Designing a minibinder against the nickel metallochaperone HypA

An exposed β-strand offers backbone hydrogen bonds to almost any strand that can lie beside it, so a binder must find its specificity among the surrounding side chains. On the bacterial hydrogenase maturation nickel metallochaperone HypA, the site was such a strand and an adjacent helix, where charged and nonpolar groups lay close together.

Target sequence: MHESLLAKDTLDLILQEAKANKASKVLKAKVKIADTEDISIESFKFHLKNYAQGTIAEDMEIEIEFIQIPIVCNDCGNKFYVDSHFYVCENCGSQNTYLGAEEGITIEYIDVDIEEAKL

Starting minibinder, 63 residues: QPPLSRSNRERRRMLRILAREIRRARAEIRIEPDPDSGGPRIYLPFGATRLRRLERAYRAALQ

Folding the sequences together gives this model.
Amino acid sequence: MHESLLAKDTLDLILQEAKANKASKVLKAKVKIADTEDISIESFKFHLKNYAQGTIAEDMEIEIEFIQIPIVCNDCGNKFYVDSHFYVCENCGSQNTYLGAEEGITIEYIDVDIEEAKL
Amino acid sequence: QPPLSRSNRERRRMLRILAREIRRARAEIRIEPDPDSGGPRIYLPFGATRLRRLERAYRAALQ
Repeated sequence: MHESLLAKDTLDLILQEAKANKASKVLKAKVKIADTEDISIESFKFHLKNYAQGTIAEDMEIEIEFIQIPIVCNDCGNKFYVDSHFYVCENCGSQNTYLGAEEGITIEYIDVDIEEAKL
Repeated sequence: QPPLSRSNRERRRMLRILAREIRRARAEIRIEPDPDSGGPRIYLPFGATRLRRLERAYRAALQ
């Protein structure tokens, strides 16, 4: 269920941007998934392909990259990656930390065919 | 209980601000040739997720 909702949102954005640029077909989508998401890549791709059926993206290649989101310390400015259950700054011991990049799923780019080619 | 003109003015101001931010986010979209195929690649840096959040807020403000 979680992967299905995320896949639907991702497809809708792909189609919206492809159509806004007058694409006739989507050939590829590069998707970034933050490592803070608790999802199966295989399940996400399955749902994404399923939602794409009957659309200009039905045959698109899907490339997925997991990205690590750094933790940033407000007290000393240190940036670090927590491996599991550490939520304290590894430099100064502060618990006053935040995520240094956007969580969730983002689309880096899509490759398209554009119908308007001068023929 | 019924909507007041102040409430309508605030909603319309919010819609105008959101529309401007949506236009700014769309201006970050770039189209470049794919190095391998030469076909169009549409880059959606930072703006893809931000754009969806702005559009949801715009729709909510329309209600």

All structures and binding outcomes here are predictions, with no measured affinities behind them.

In the starting model, binder residues P40, I42 and L44 paired their backbones with target V112, I110 and E108. The binder's second helix met the target's helix and the loop residue E102. Each candidate was built from the current lead, initially this starting design, and compared with it.

The first candidate carried L44Y+A48S. Binder L44 had rested against target E17 and I107, while A48 only grazed target L13 and I107. Computed binding went down, and no reliable bound arrangement emerged. Adding hydroxyl groups near nonpolar side chains may have been costly, but the two changes could not be judged separately.

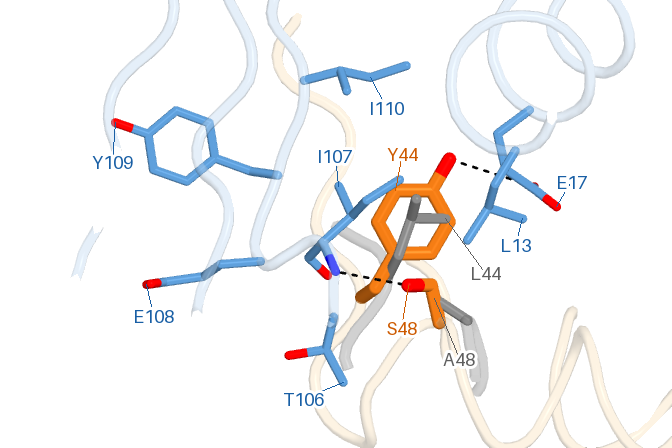
L44Y+A48S near target L13, E17 and I107, with old side chains in gray, new ones in orange and target residues in blue. Dashes in these pictures mark polar contacts in a single prediction; only those that persist from model to model count as bonds in the text.

Next came E28A+R41V+L44H. Binder E28 had no persistent target contact, and L44 lay against target E17 and I107. Binder R41 hydrogen-bonded to target Y109 and formed a salt bridge with D111, close to the target's positive K28. The candidate came out far behind in the prediction and could not be placed with confidence. Losing the salt bridge and putting a polar ring at 44 were both plausible causes.

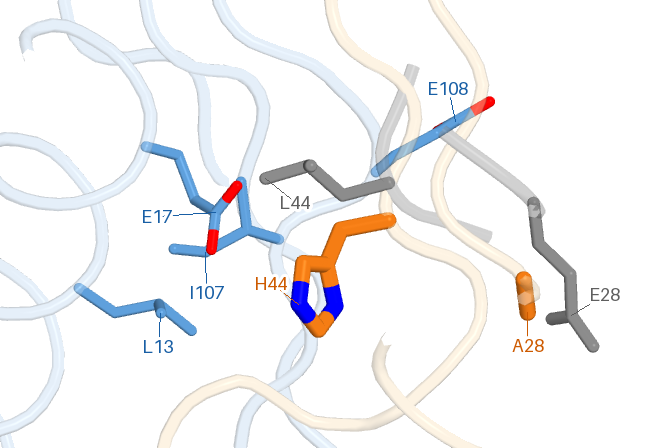
L44H and E28A, with target L13, E17, I107 and E108.

Y43N+L44Y+A48S repeated the first pair of changes and also replaced binder Y43, which had leaned on target Y109. Computed binding went down sharply, again without a dependable model of the complex. A small, polar asparagine probably covered the target's ring poorly.

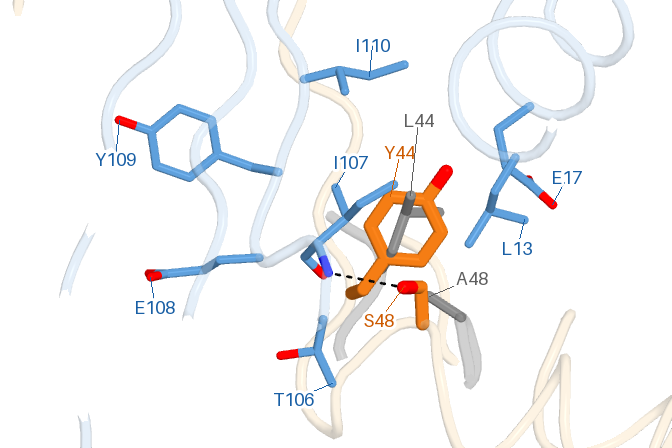
L44Y and A48S beside target L13, E17 and T106 through I110.

D34S altered a residue in the binder's first strand whose negative charge sat near that of target D111. This candidate came out ahead in the prediction and became the current lead. S34 hydrogen-bonded to D111, so the likely gain was a repulsion turned into an attraction. Binder D36 also acquired a salt bridge with target K28, although it now lay near D111 itself.

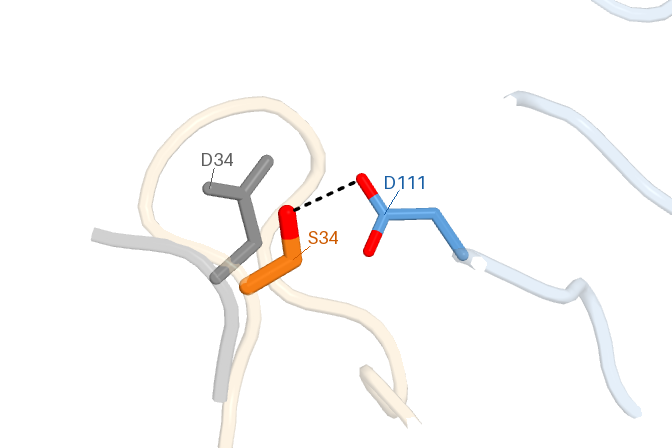
D34S beside target D111.

In L44M+R52Q, the changes fell on the leucine touching target E17 and I107 and on an arginine whose salt bridge had shifted from target D9 to D12 in the current lead. Computed binding stayed about level, and neither change was kept. M44 additionally reached target I110, while Q52 touched target D9 and L13 and hydrogen-bonded to the D9 backbone. These contacts may have offset the lost salt bridge.

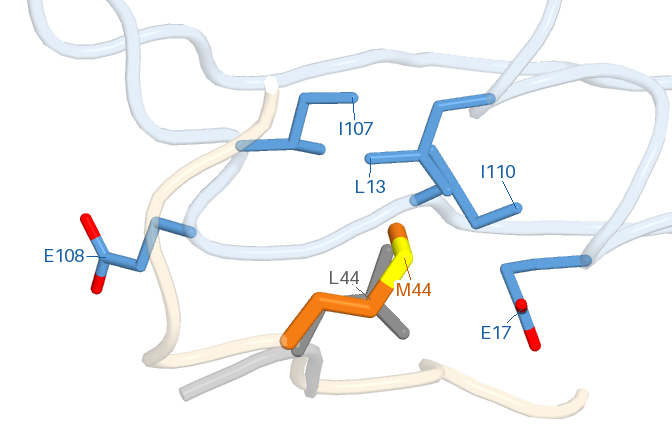
L44M among target E17, I107 and I110.

R41T+F46Y replaced the arginine that engaged target Y109 and D111, along with a loop phenylalanine that had no lasting target contact. Computed binding went far down, leaving no trustworthy pose. The arginine's loss was the likelier cause, since threonine has neither its reach nor its charge.

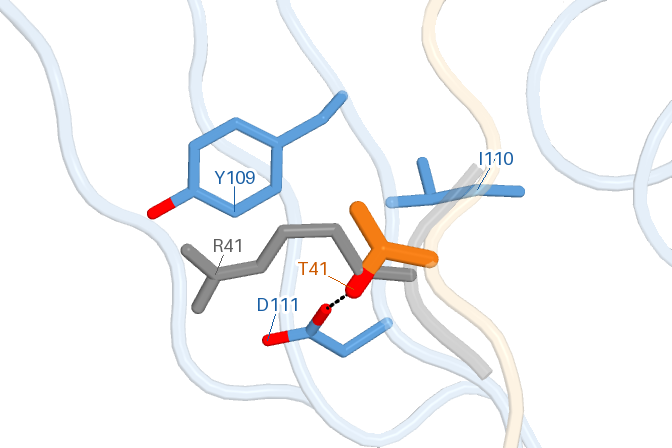
R41T opposite target Y109, I110 and D111.

Y43I+L44W+R52D changed the tyrosine on target Y109, the leucine on target E17 and I107, and the arginine paired with target D12. Computed binding went up, and all three changes passed into the current lead. I43 still covered Y109, and D52 lay against target L13. W44 kept the leucine's contacts and added target Y109 and I110, while binder T49 and R50 gained contacts with target T106 and E102, respectively. The broad indole ring probably filled the space between the target's helix and strand more fully, though its contribution was not isolated.

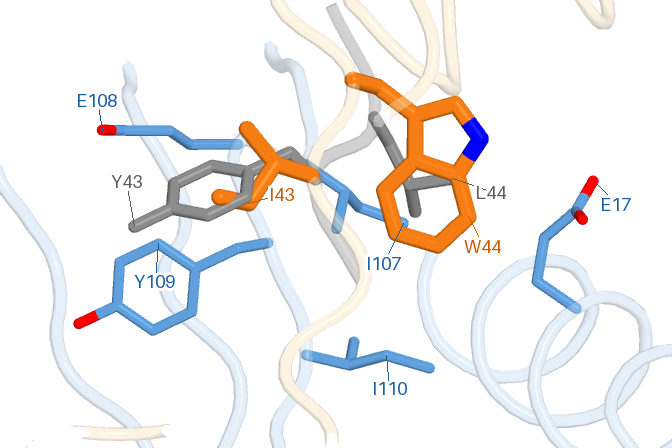
L44W and Y43I with target E17 and I107 through I110.

F46N+T49N combined a change at the loop phenylalanine, which lacked a steady partner, with one in the second helix. There, T49 had touched target I105 and T106 and hydrogen-bonded to the I105 backbone. The pair came out ahead in the prediction and was carried forward. N49 bonded to the backbones of both target I105 and I107 and touched L13 and T106, whereas N46 merely brushed target E102. An amide can donate and accept hydrogen bonds at once, which may suit an open strand edge, but N46 could also have contributed.

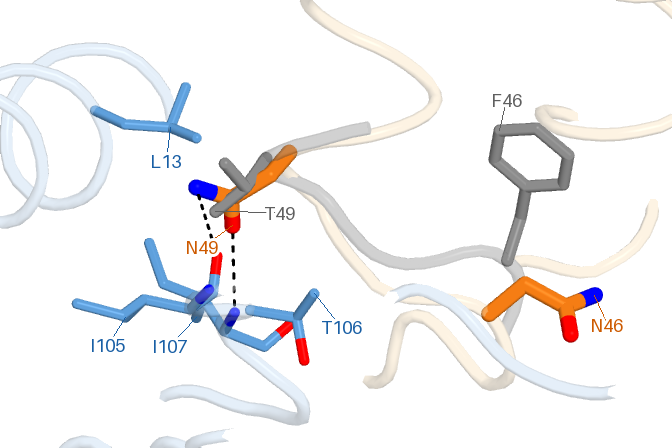
T49N and F46N, with target L13, I105, T106 and I107.

P40D placed a charge where the binder's proline had nestled against target V112 and I114. Computed binding was essentially unchanged, so proline stayed. D40 kept the backbone bond to V112 and the contact with I114, and binder S37 gained a hydrogen bond to target D111. Backbone pairing seemed to matter more here than the side chain.

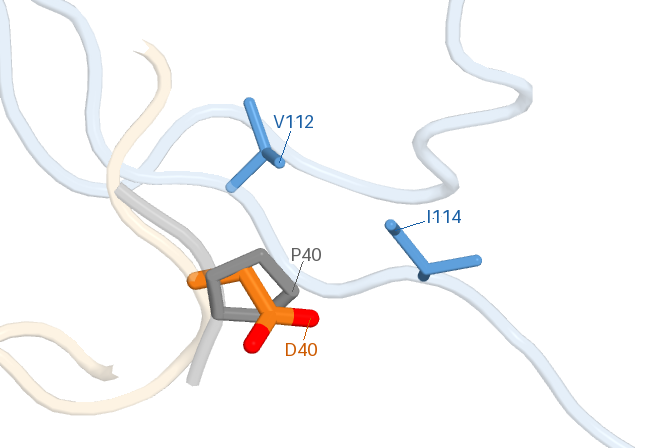
P40D next to target V112 and I114.

G39I added a branched side chain to the binder's second strand, where glycine had scarcely reached target V112. The candidate came out behind in the prediction. I39 touched target L27 and D111, but binder S34 lost its bond to D111, and binder D36 left both target K28 and D111. The added bulk apparently displaced the neighboring loop.

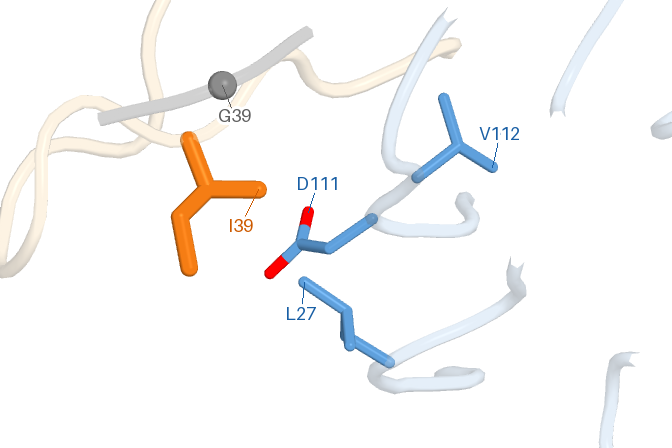
G39I near target L27, D111 and V112.

D36Y+G47K+A48V involved the aspartate paired with target K28, a loop glycine skimming target T106 and I107, and an alanine that now sat against I107 and shared a backbone hydrogen bond with it. Computed binding went down steeply. Y36 touched K28 without a salt bridge, K47 met target E102, and V48 contacted target L13, T106 and I107. Binder N49 lost its bond to the I107 backbone, suggesting that larger neighbors had unseated it, although the lost charge pair could also have mattered.

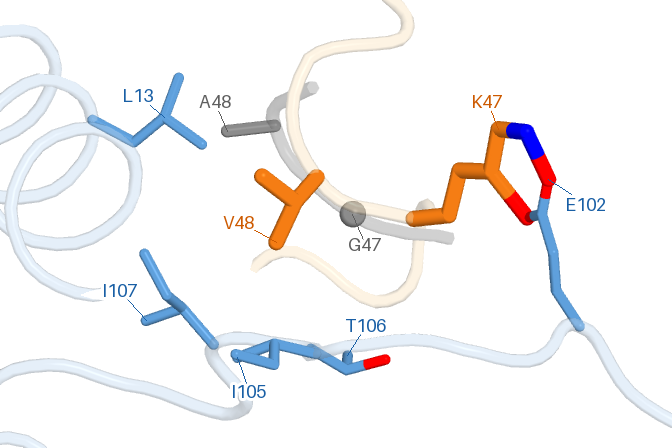
A48V and G47K near target L13, E102, T106 and I107, with the old binder laid onto the new pose.

I31R+R41A+A48F replaced an isoleucine in faint contact with target N21, the arginine spanning target Y109 and D111, and the alanine against target I107. In the prediction it came out far behind, with no credible docked structure. A missing salt bridge or crowding by phenylalanine could have been responsible.

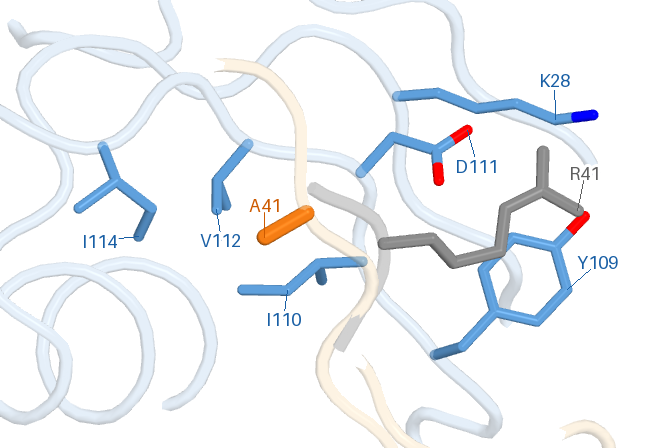
R41A with target K28, Y109 and D111.

R41V+I43Y exchanged that same arginine for valine and restored the original tyrosine where I43 touched target Y109. Computed binding went down by a wide margin. Both new residues touched Y109, and V41 also reached target D111, but the arginine's hydrogen bond and salt bridge vanished, as did the bridge from binder D36 to target K28. Nonpolar contact seemed a poor substitute for this polar network.

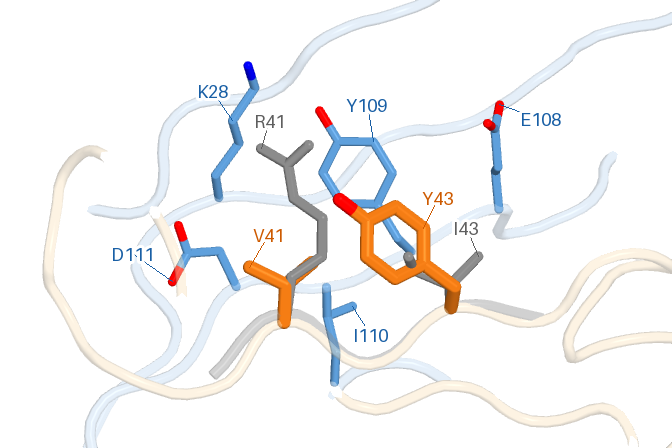
R41V+I43Y facing target K28, Y109 and D111.

N49S shortened the residue that bonded to the backbones of target I105 and I107. This single change came out behind in the prediction. S49 kept the I105 bond and formed new ones with target T106, but lost the I107 bond and the contact with target L13. Binder A48 also stopped resting on I107. Serine was probably too short to span the strand edge as asparagine had.

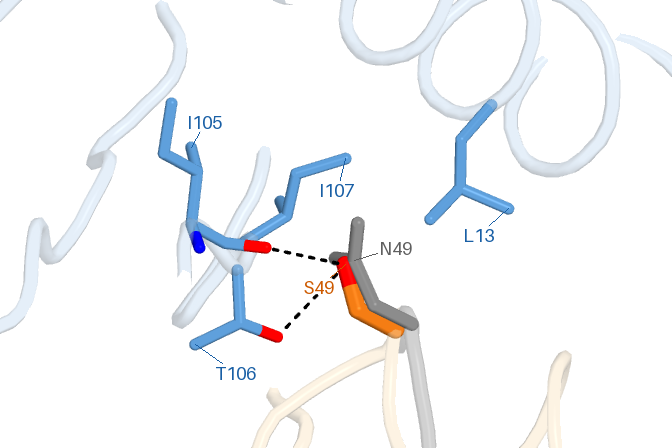
N49S beside target L13, I105, T106 and I107.

I43N+W44Y+D52R altered the isoleucine on target Y109, the tryptophan between the target's helix and strand, and an aspartate that touched target L13 and by now hydrogen-bonded to Q16. The prediction put it far behind. N43 hardly reached Y109, and Y44 hydrogen-bonded to target E17 but gave up contact with I107, Y109 and I110. R52 formed a salt bridge with E17, while binder A48 and N49 each lost a contact with I107. New polar bonds to the target's helix apparently could not repay a looser fit along its strand.

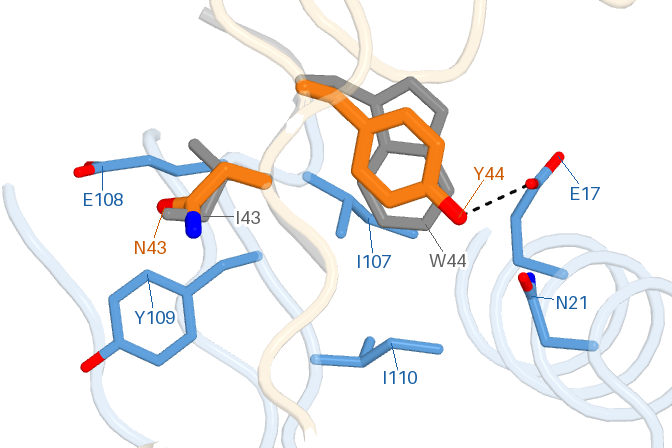
W44Y and I43N with target E17, N21 and I107 through I110.

R41T+I42V+N49D changed the arginine paired with target D111, an isoleucine against target N21 and I110, and the asparagine bridging target I105 and I107. Computed binding went down heavily. V42 preserved the isoleucine's contacts, but T41 offered D111 a hydrogen bond in place of a salt bridge. D49 lost the I105 bond, presumably because a carboxylate cannot donate one. Binder S34, D36 and A48 also lost interactions, so the damage was probably spread across the interface.

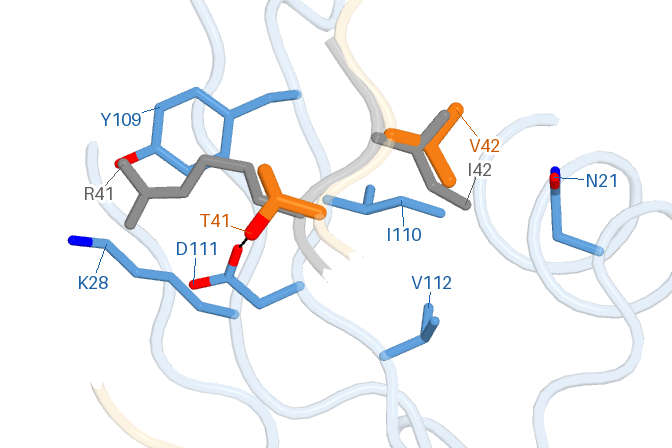
I42V and R41T among target N21, K28 and Y109 through V112.

P40M replaced the proline lying against target V112 and I114 with a flexible nonpolar residue. It finished about even in the prediction, and the current lead stood. M40 retained the V112 backbone bond and the I114 contact, while binder S37 touched and hydrogen-bonded to target D111. As with aspartate, the preserved backbone pairing likely explained the tolerance.

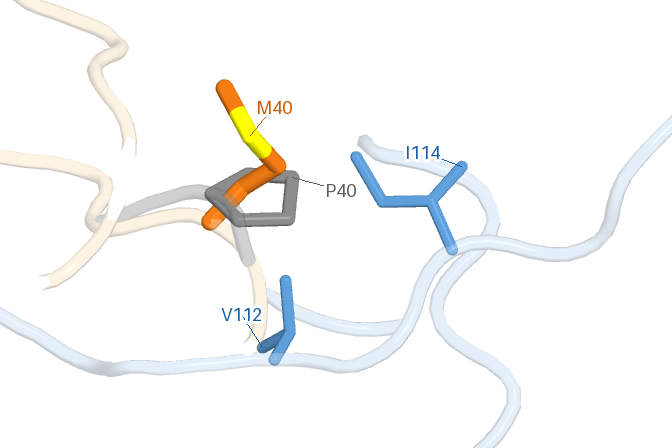
P40M alongside target V112 and I114.

The best design overall carried D34S+Y43I+L44W+F46N+T49N+R52D. It came out far ahead of the starting design in the prediction, with a confidently modelled interface.

Final sequence: QPPLSRSNRERRRMLRILAREIRRARAEIRIEPSPDSGGPRIIWPNGANRLDRLERAYRAALQ

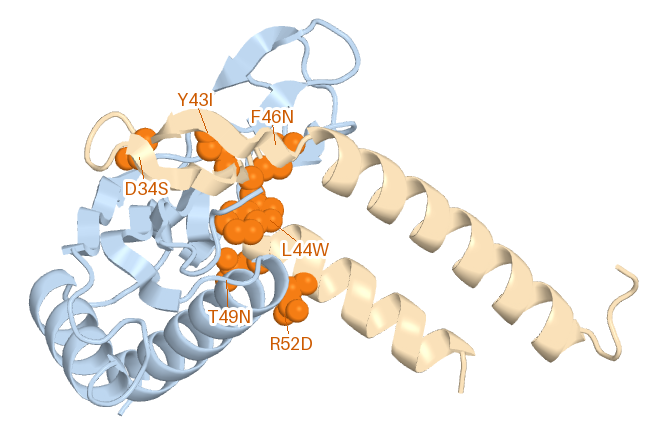
The whole final complex, with the target in pale blue, the binder in pale orange and side chains that differ from the start as orange spheres.

The predictions favored a binder strand paired with target E108, I110 and V112. Along it, they favored nonpolar side chains at binder positions 42 and 43 and a large, mostly nonpolar one at 44, with tryptophan in the best design. Arginine at 41 and serine at 34 suited target D111, while aspartate at 36 paired with target K28. In the binder's second helix, a small alanine at 48 and an asparagine at 49 fitted closely against the target's backbone. Binder position 40 tolerated very different side chains.

The predictions disfavored a negative charge at binder position 34, bulk at 39 and serine at 49. Every candidate that removed R41, replaced A48, put asparagine at 43, or put tyrosine or histidine at 44 also came out behind, although those changes were only ever tried in combination with others.